Client: A phenylalanine sits in a loop of this nitroreductase from the Terrabacteria group, in the site where a nanobody's CDR3 rests. What does that site want from a binder?

The target is: MSNLHERNDVDVTNRDTYDLENKAAFKKQMDMLNPPVIQEFRASDGKIGGQFTGHDILLLHTIGAKSQQPRINPVGYVPYGDAILIIASKGGAPTNPDWYYNILAHPEVELEVGTERFKAHARITEGEERDRLFAIFTNKEPGMGEYQTHTTRLLPVIVLTRI

The starting nanobody is: EVQLLESGGGEVQPGGSLRLSCAASGFTFSGYSMHWYRQAPGKQREWVSTILSSGSTYYAESVKGRFTISRDNAKNTLYLQMSSLRAEDTAVYYCARFSPIIPLRPVWGQGTLVTVKP

This is the structural model for those sequences.
Amino acid sequence: MSNLHERNDVDVTNRDTYDLENKAAFKKQMDMLNPPVIQEFRASDGKIGGQFTGHDILLLHTIGAKSQQPRINPVGYVPYGDAILIIASKGGAPTNPDWYYNILAHPEVELEVGTERFKAHARITEGEERDRLFAIFTNKEPGMGEYQTHTTRLLPVIVLTRI
Amino acid sequence: EVQLLESGGGEVQPGGSLRLSCAASGFTFSGYSMHWYRQAPGKQREWVSTILSSGSTYYAESVKGRFTISRDNAKNTLYLQMSSLRAEDTAVYYCARFSPIIPLRPVWGQGTLVTVKP
């Protein structure tokens, strides 16, 4: 049967979905979407249902690079041995999410994963390592590969290691 | 297969009203945040309104007070009640299911055209 959202419709579906031209409007959308997800994460011991069923979500605690205020972002992740992979995709936008810059400024972060909360070190990967880990992530989350096609920027792949 | 089908578009005079519907199938509709977007000729697609699975609603400033988003989870249907329509509301209106948190493949309908005659 027809798939109205296949490659023939890519430019319609992958452009402007999150109002990516306007940074302020995108932030408003994310501010609206994050709090209910955080609330459900905590009420469900990290096993968010609905549209997140079958996806691993963590809560990433950072310190605002500019504001110095605590920030919490729900982020999809992929387990990688004793480490955790996350990708600063922002849905394929041309710019990185704010938490990426928070990590650059303050690479010691806190994570909530399931019912655990612990400190971790965030390491930005580059080159061949980044590409290999991106492939590992996309093997579990194929939609991330599609996000990479929406931008010329290499989506940053971050390794989170418990400390 | 996840599908969204918009209906209810048409021609209307300034100040008039229309109700758009979006029939959803192939997924547990009640578990998802749903969105309306619109695209005027020659312009980029813009966000109009969002309703969360909780029922909370949000609107672009340009439509606040004139448009009402709602959902009927028993009928798997999303609605947009538009009133006090203006020429600048002329666009193809799309319903969408997406998430910025996980790489969920966005699902869009084919769109329904709303024309507000000058």

Consultant: Every structure and binding change I describe is a computational prediction, not an observation. Numbering runs sequentially along each chain, without an antibody scheme. Your phenylalanine is target Phe52, which touches binder Ile101 and Ile102. Each candidate is compared with the parent sequence, meaning the best design so far.

Client: After the Pro106Tyr substitution, does binding go down?

Consultant: Yes, it is predicted to go down. Pro106 in CDR3 has no steady target contact, and the tyrosine variant cannot be placed reliably on the target. Proline's rigid ring may help shape the loop, but contacts do not explain the loss.

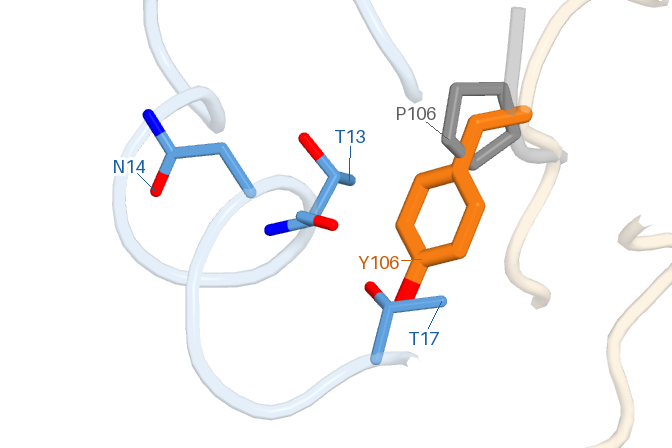
Pro106Tyr is overlaid on the parent's pose near target Thr13, Asn14 and Thr17, with the old side chain gray, the new one orange and target residues blue. Throughout, dashed lines are the polar contacts of just the one model drawn; the text follows the consensus of the predictions, so the two can differ.

Client: True or false: Ser33Asp changes binding very little.

Consultant: False; predicted binding improves greatly. Ser33 in CDR1 only grazes target Gln51, whereas aspartate lies against it and forms hydrogen bonds, one involving backbone. A carboxylate is a good acceptor for glutamine's donors, which probably explains the gain. The nanobody also shifts: its Tyr37, Tyr58 and Pro106 reach target Leu20, Leu33 and Tyr18 respectively, while its Leu52 leaves target Pro36. This becomes the parent sequence.

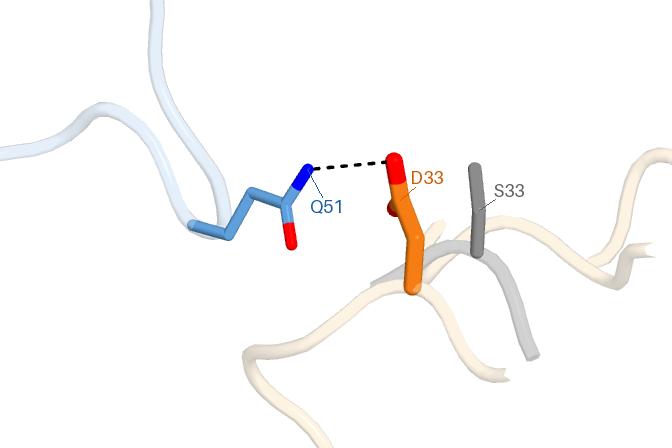
Ser33Asp is shown with target Gln51.

Client: What's Gly31Asp likely to do to binding?

Consultant: Likely nothing, by the prediction. This CDR1 position bonds to target Gln51 backbone to backbone, which either residue can do. The pose moves and sheds contacts with target Leu20 and Tyr18, at no evident cost. The parent sequence keeps glycine.

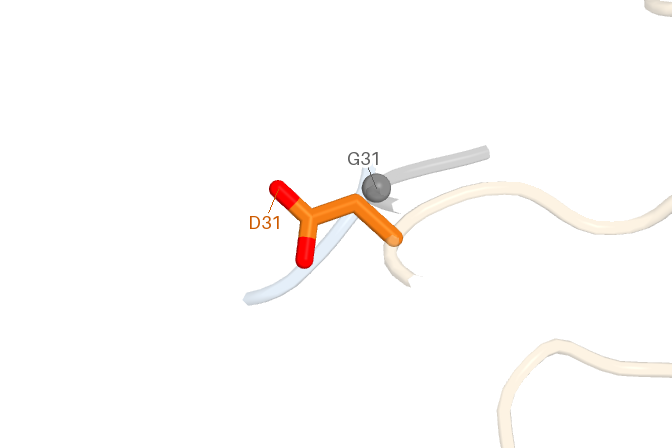
Gly31Asp is shown with no target residue near enough to draw.

Client: Would one expect Ile101Ala to bind less well than the parent sequence?

Consultant: Yes, much weaker binding is predicted. Ile101 nestles among target Val37, Phe52, Ile57 and Pro74. Alanine keeps the backbone hydrogen bond to target Gly76, but of those four it reaches only Phe52, and the shifted binder loses packing on target Leu20 and Tyr147. A lone methyl group presumably leaves this hydrophobic pocket underfilled.

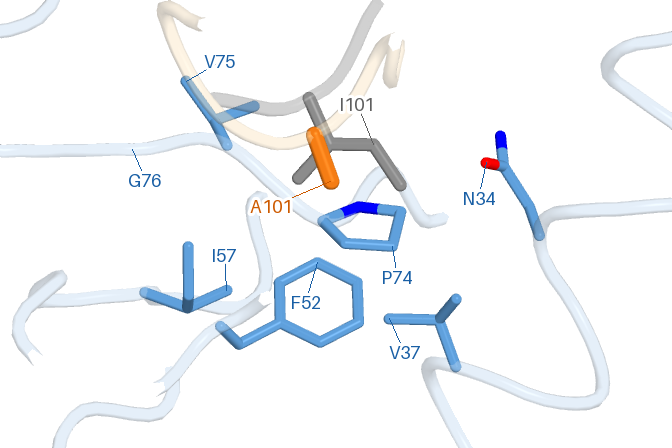
Ile101Ala is shown with target Val37, Phe52, Ile57, Pro74 and Gly76.

Client: Does Thr50Val + Arg105Lys tend to improve or spoil binding?

Consultant: It seems to do neither in the model. Valine in CDR2 touches target Leu33 as the similarly shaped threonine does. Lysine in CDR3 stays against target Glu146 but lacks arginine's salt bridge, hinting that the bridge adds little. Elsewhere, contact is gained at target Pro36 and lost at Leu20. Neither substitution is kept.

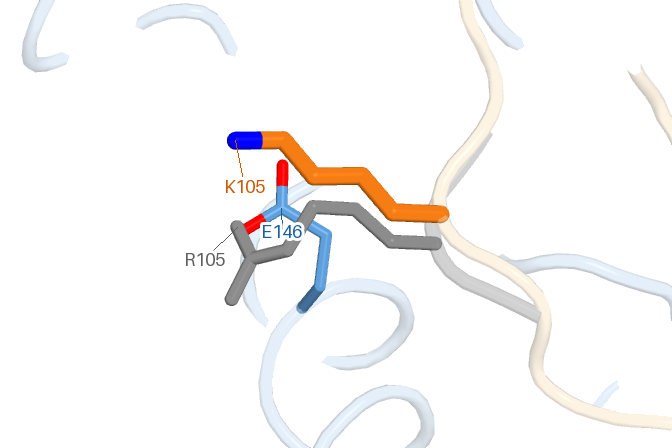
Arg105Lys is shown with target Glu146.

Client: After Arg105Glu, does binding go down?

Consultant: No, computed binding stays level. The salt bridge to target Glu146 gives way to neighboring like charges, but in a shifted pose the glutamate pairs with target Arg15 and hydrogen-bonds to target His150. These partners may offset the repulsion. The parent sequence stands.

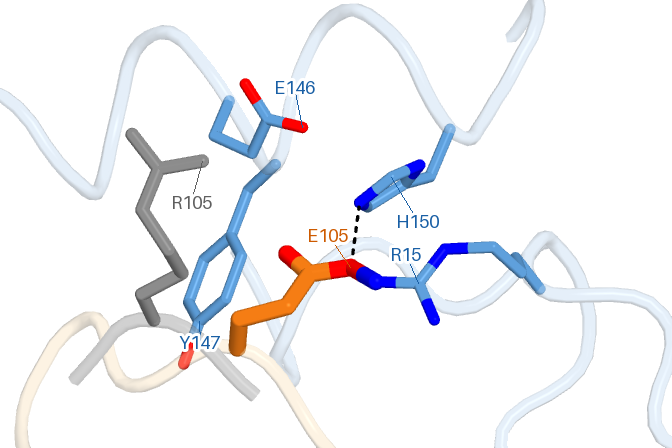
Arg105Glu is shown with target Arg15, Glu146, Tyr147 and His150.

Client: True or false: Pro100Lys + Pro103Lys changes binding very little.

Consultant: False; predicted binding deteriorates sharply. In CDR3, Pro100 rests on target Phe26 and Met30, and Pro103 on target Glu141, Gly143, Met144 and Tyr147. With the lysines, no trustworthy pose emerges. Flexible, charged chains probably suit these largely nonpolar patches poorly, though the blame cannot be divided between them.

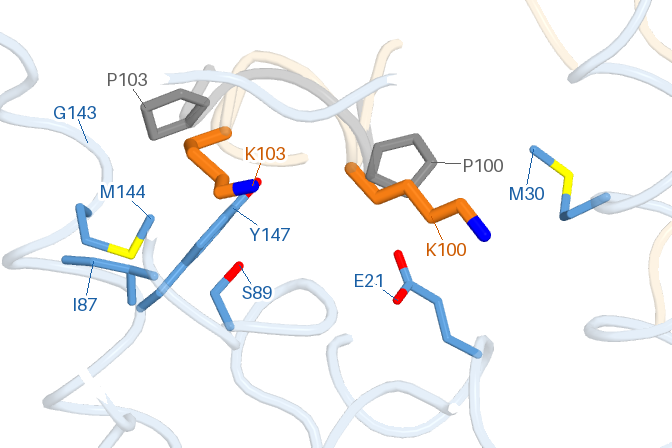
Pro100Lys + Pro103Lys is shown with target residues including Glu21, Met30, Met144 and Tyr147.

Client: What's Pro100Tyr likely to do?

Consultant: Likely enhance binding, the model says. Tyrosine retains target Phe26 and Met30 and, as the pose adjusts, also reaches target Tyr18 and Lys90. Its broad ring plausibly covers this aromatic and methionine surface better than proline can. Tyr100 joins Asp33 in the parent sequence.

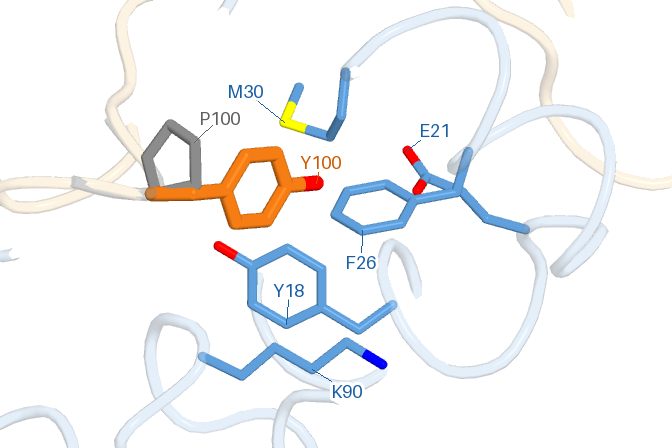
Pro100Tyr is shown with target Tyr18, Glu21, Phe26, Met30 and Lys90.

Client: Is Gly31Arg + Arg105Pro predicted to bind less well than the parent sequence?

Consultant: No, better binding is predicted. Arg31 preserves the backbone bond to target Gln51. Pro105 gives up the salt bridge with target Glu146 but still lies against it, and adds target Gly143. Proline may steady CDR3 against that helix, although neither substitution is tested alone. Both enter the parent sequence.

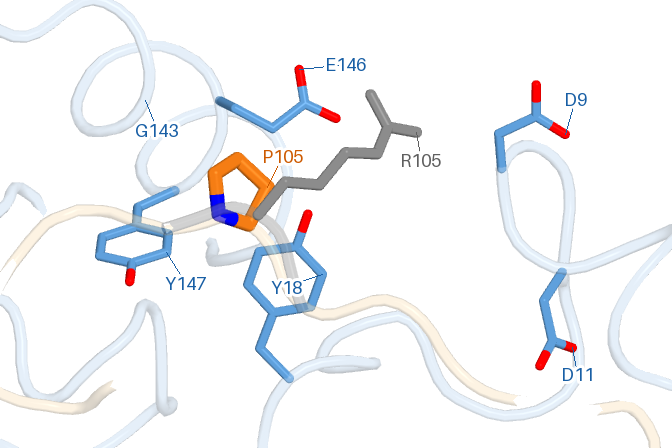
Arg105Pro is shown with target residues including Tyr18, Gly143, Glu146 and Tyr147.

Client: Does Tyr59Asn tend to improve binding or spoil it?

Consultant: Neither, as modelled. Both residues merely brush target Met32 from CDR2, so there seems little to gain or lose. Tyrosine stays.

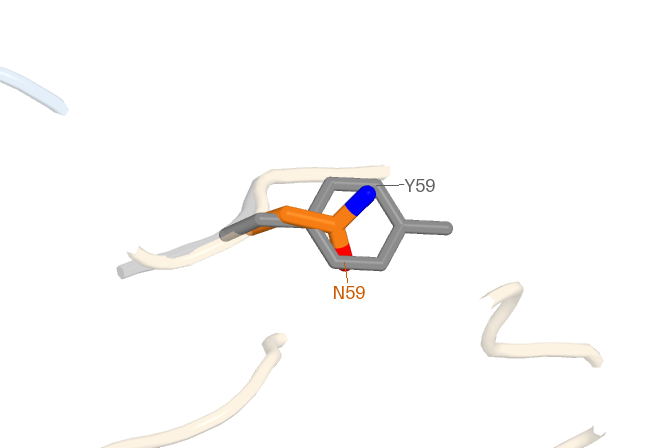
Tyr59Asn is shown without target residues, none being close enough to draw.

Client: After Arg31Ala, does binding drop?

Consultant: No, it is predicted to hold level. The backbone bond to target Gln51 survives, so arginine's side chain appears dispensable. That points to Pro105 as the likelier source of the earlier paired gain. The parent sequence retains Arg31.

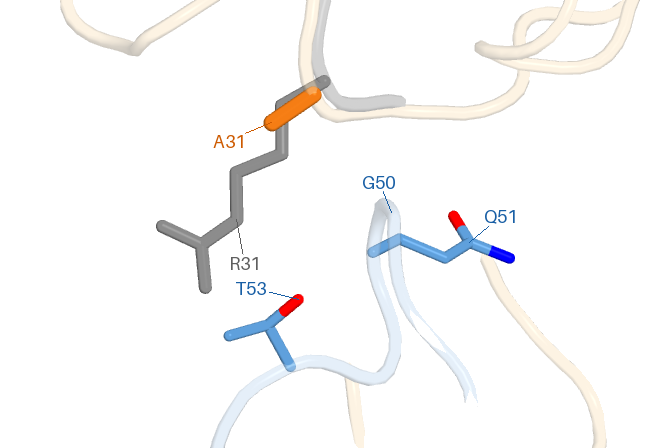
Arg31Ala is shown with target Gly50, Gln51 and Thr53.

Client: True or false: His35Leu + Tyr100Ser makes little difference.

Consultant: False; modelled binding deteriorates severely. His35 in CDR1 has no lasting target contact, and leucine only skims target Gln29. In this parent, Tyr100 touches target Leu20, Phe26 and Met30; serine loses Leu20, and the pose moves. Losing the ring is a plausible cause, but Leu35 could contribute too.

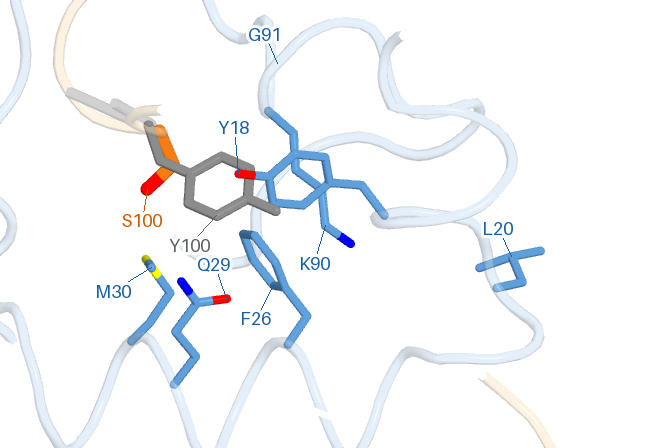
Tyr100Ser is shown with target residues including Leu20, Phe26, Gln29 and Met30.

Client: What's Tyr58Glu + Pro103Met likely to do?

Consultant: Likely diminish predicted binding, and by a lot. Tyr58 in CDR2 covers target Met32, Leu33 and Pro36, whereas glutamate touches target Lys28 and Met32. Met103 gains target Gly76 and Phe137 but loses Tyr147, and the binder resettles along the helix bearing Met32. Charge on a nonpolar patch, a loosened CDR3, or both could be responsible.

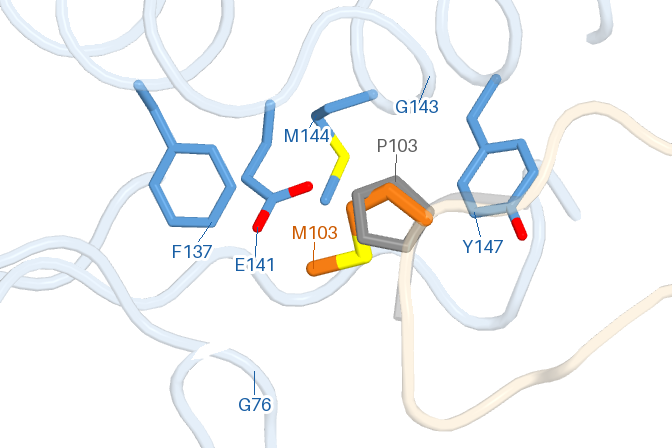
Pro103Met is shown with target Gly76, Phe137, Glu141, Gly143, Met144 and Tyr147.

Client: Would one expect the Ile101Leu candidate to bind less well?

Consultant: Yes, far weaker binding is predicted. Leucine keeps target Val37, Phe52, Pro74 and the backbone bond to Gly76, losing only Ile57. That is a small visible change for so large a fall. Since the two side chains are isomers, I infer that the pocket cares about branching as well as bulk.

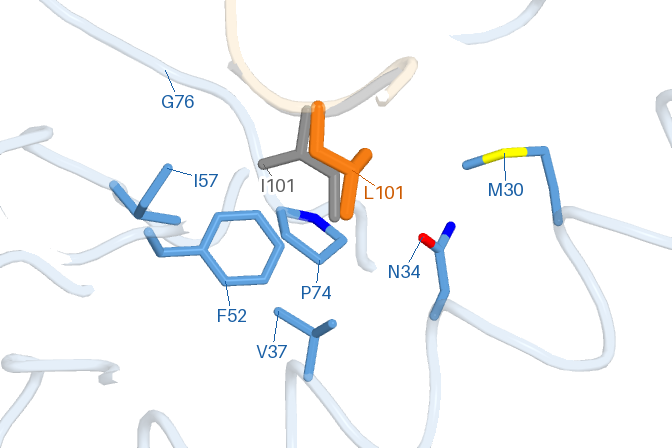
Ile101Leu is shown with target Val37, Phe52, Ile57, Pro74 and Gly76.

Client: Does Tyr58Phe tend to improve or spoil binding?

Consultant: It seems to do neither in the prediction. Phenylalanine covers the same target Met32, Leu33 and Pro36, suggesting that the ring does the packing and the hydroxyl is optional. Tyrosine remains.

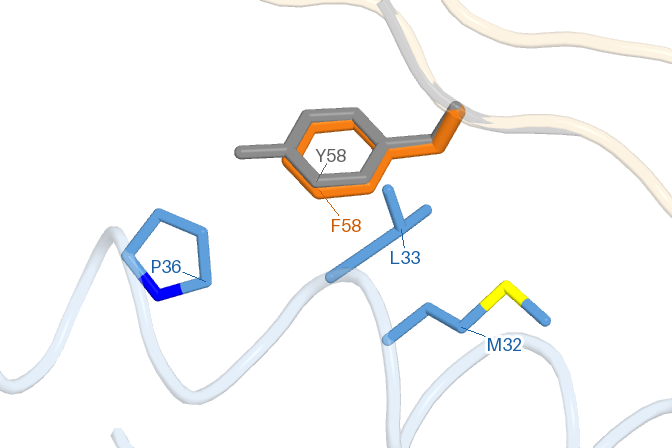
Tyr58Phe is shown with target Met32, Leu33 and Pro36.

Client: Which candidate ranks highest overall?

Consultant: The one carrying Gly31Arg + Ser33Asp + Pro100Tyr + Arg105Pro. It is predicted to bind far better than the start, with a confidently modelled interface.

Its sequence is: EVQLLESGGGEVQPGGSLRLSCAASGFTFSRYDMHWYRQAPGKQREWVSTILSSGSTYYAESVKGRFTISRDNAKNTLYLQMSSLRAEDTAVYYCARFSYIIPLPPVWGQGTLVTVKP

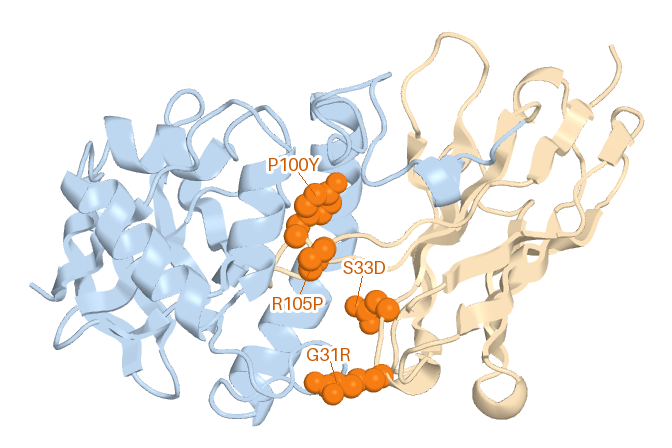
The whole final complex shows the target in pale blue and the binder in pale orange, with side chains that differ from the start as orange spheres.

Client: So what does this target want?

Consultant: The predictions favor a largely hydrophobic CDR3: isoleucine specifically at 101 for the pocket around target Phe52, tyrosine at 100 against target Phe26 and Met30, proline at 106, and probably prolines at 103 and 105. In CDR1 they favor Asp33, hydrogen-bonded to target Gln51. Either tyrosine or phenylalanine serves at binder position 58, while 31 and 59 tolerate the substitutions tried.

They disfavor shrinking or rebranching Ile101 and placing tyrosine at 106. On the less certain evidence of paired substitutions, they also disfavor lysine or serine at 100, lysine or methionine at 103, and glutamate at 58.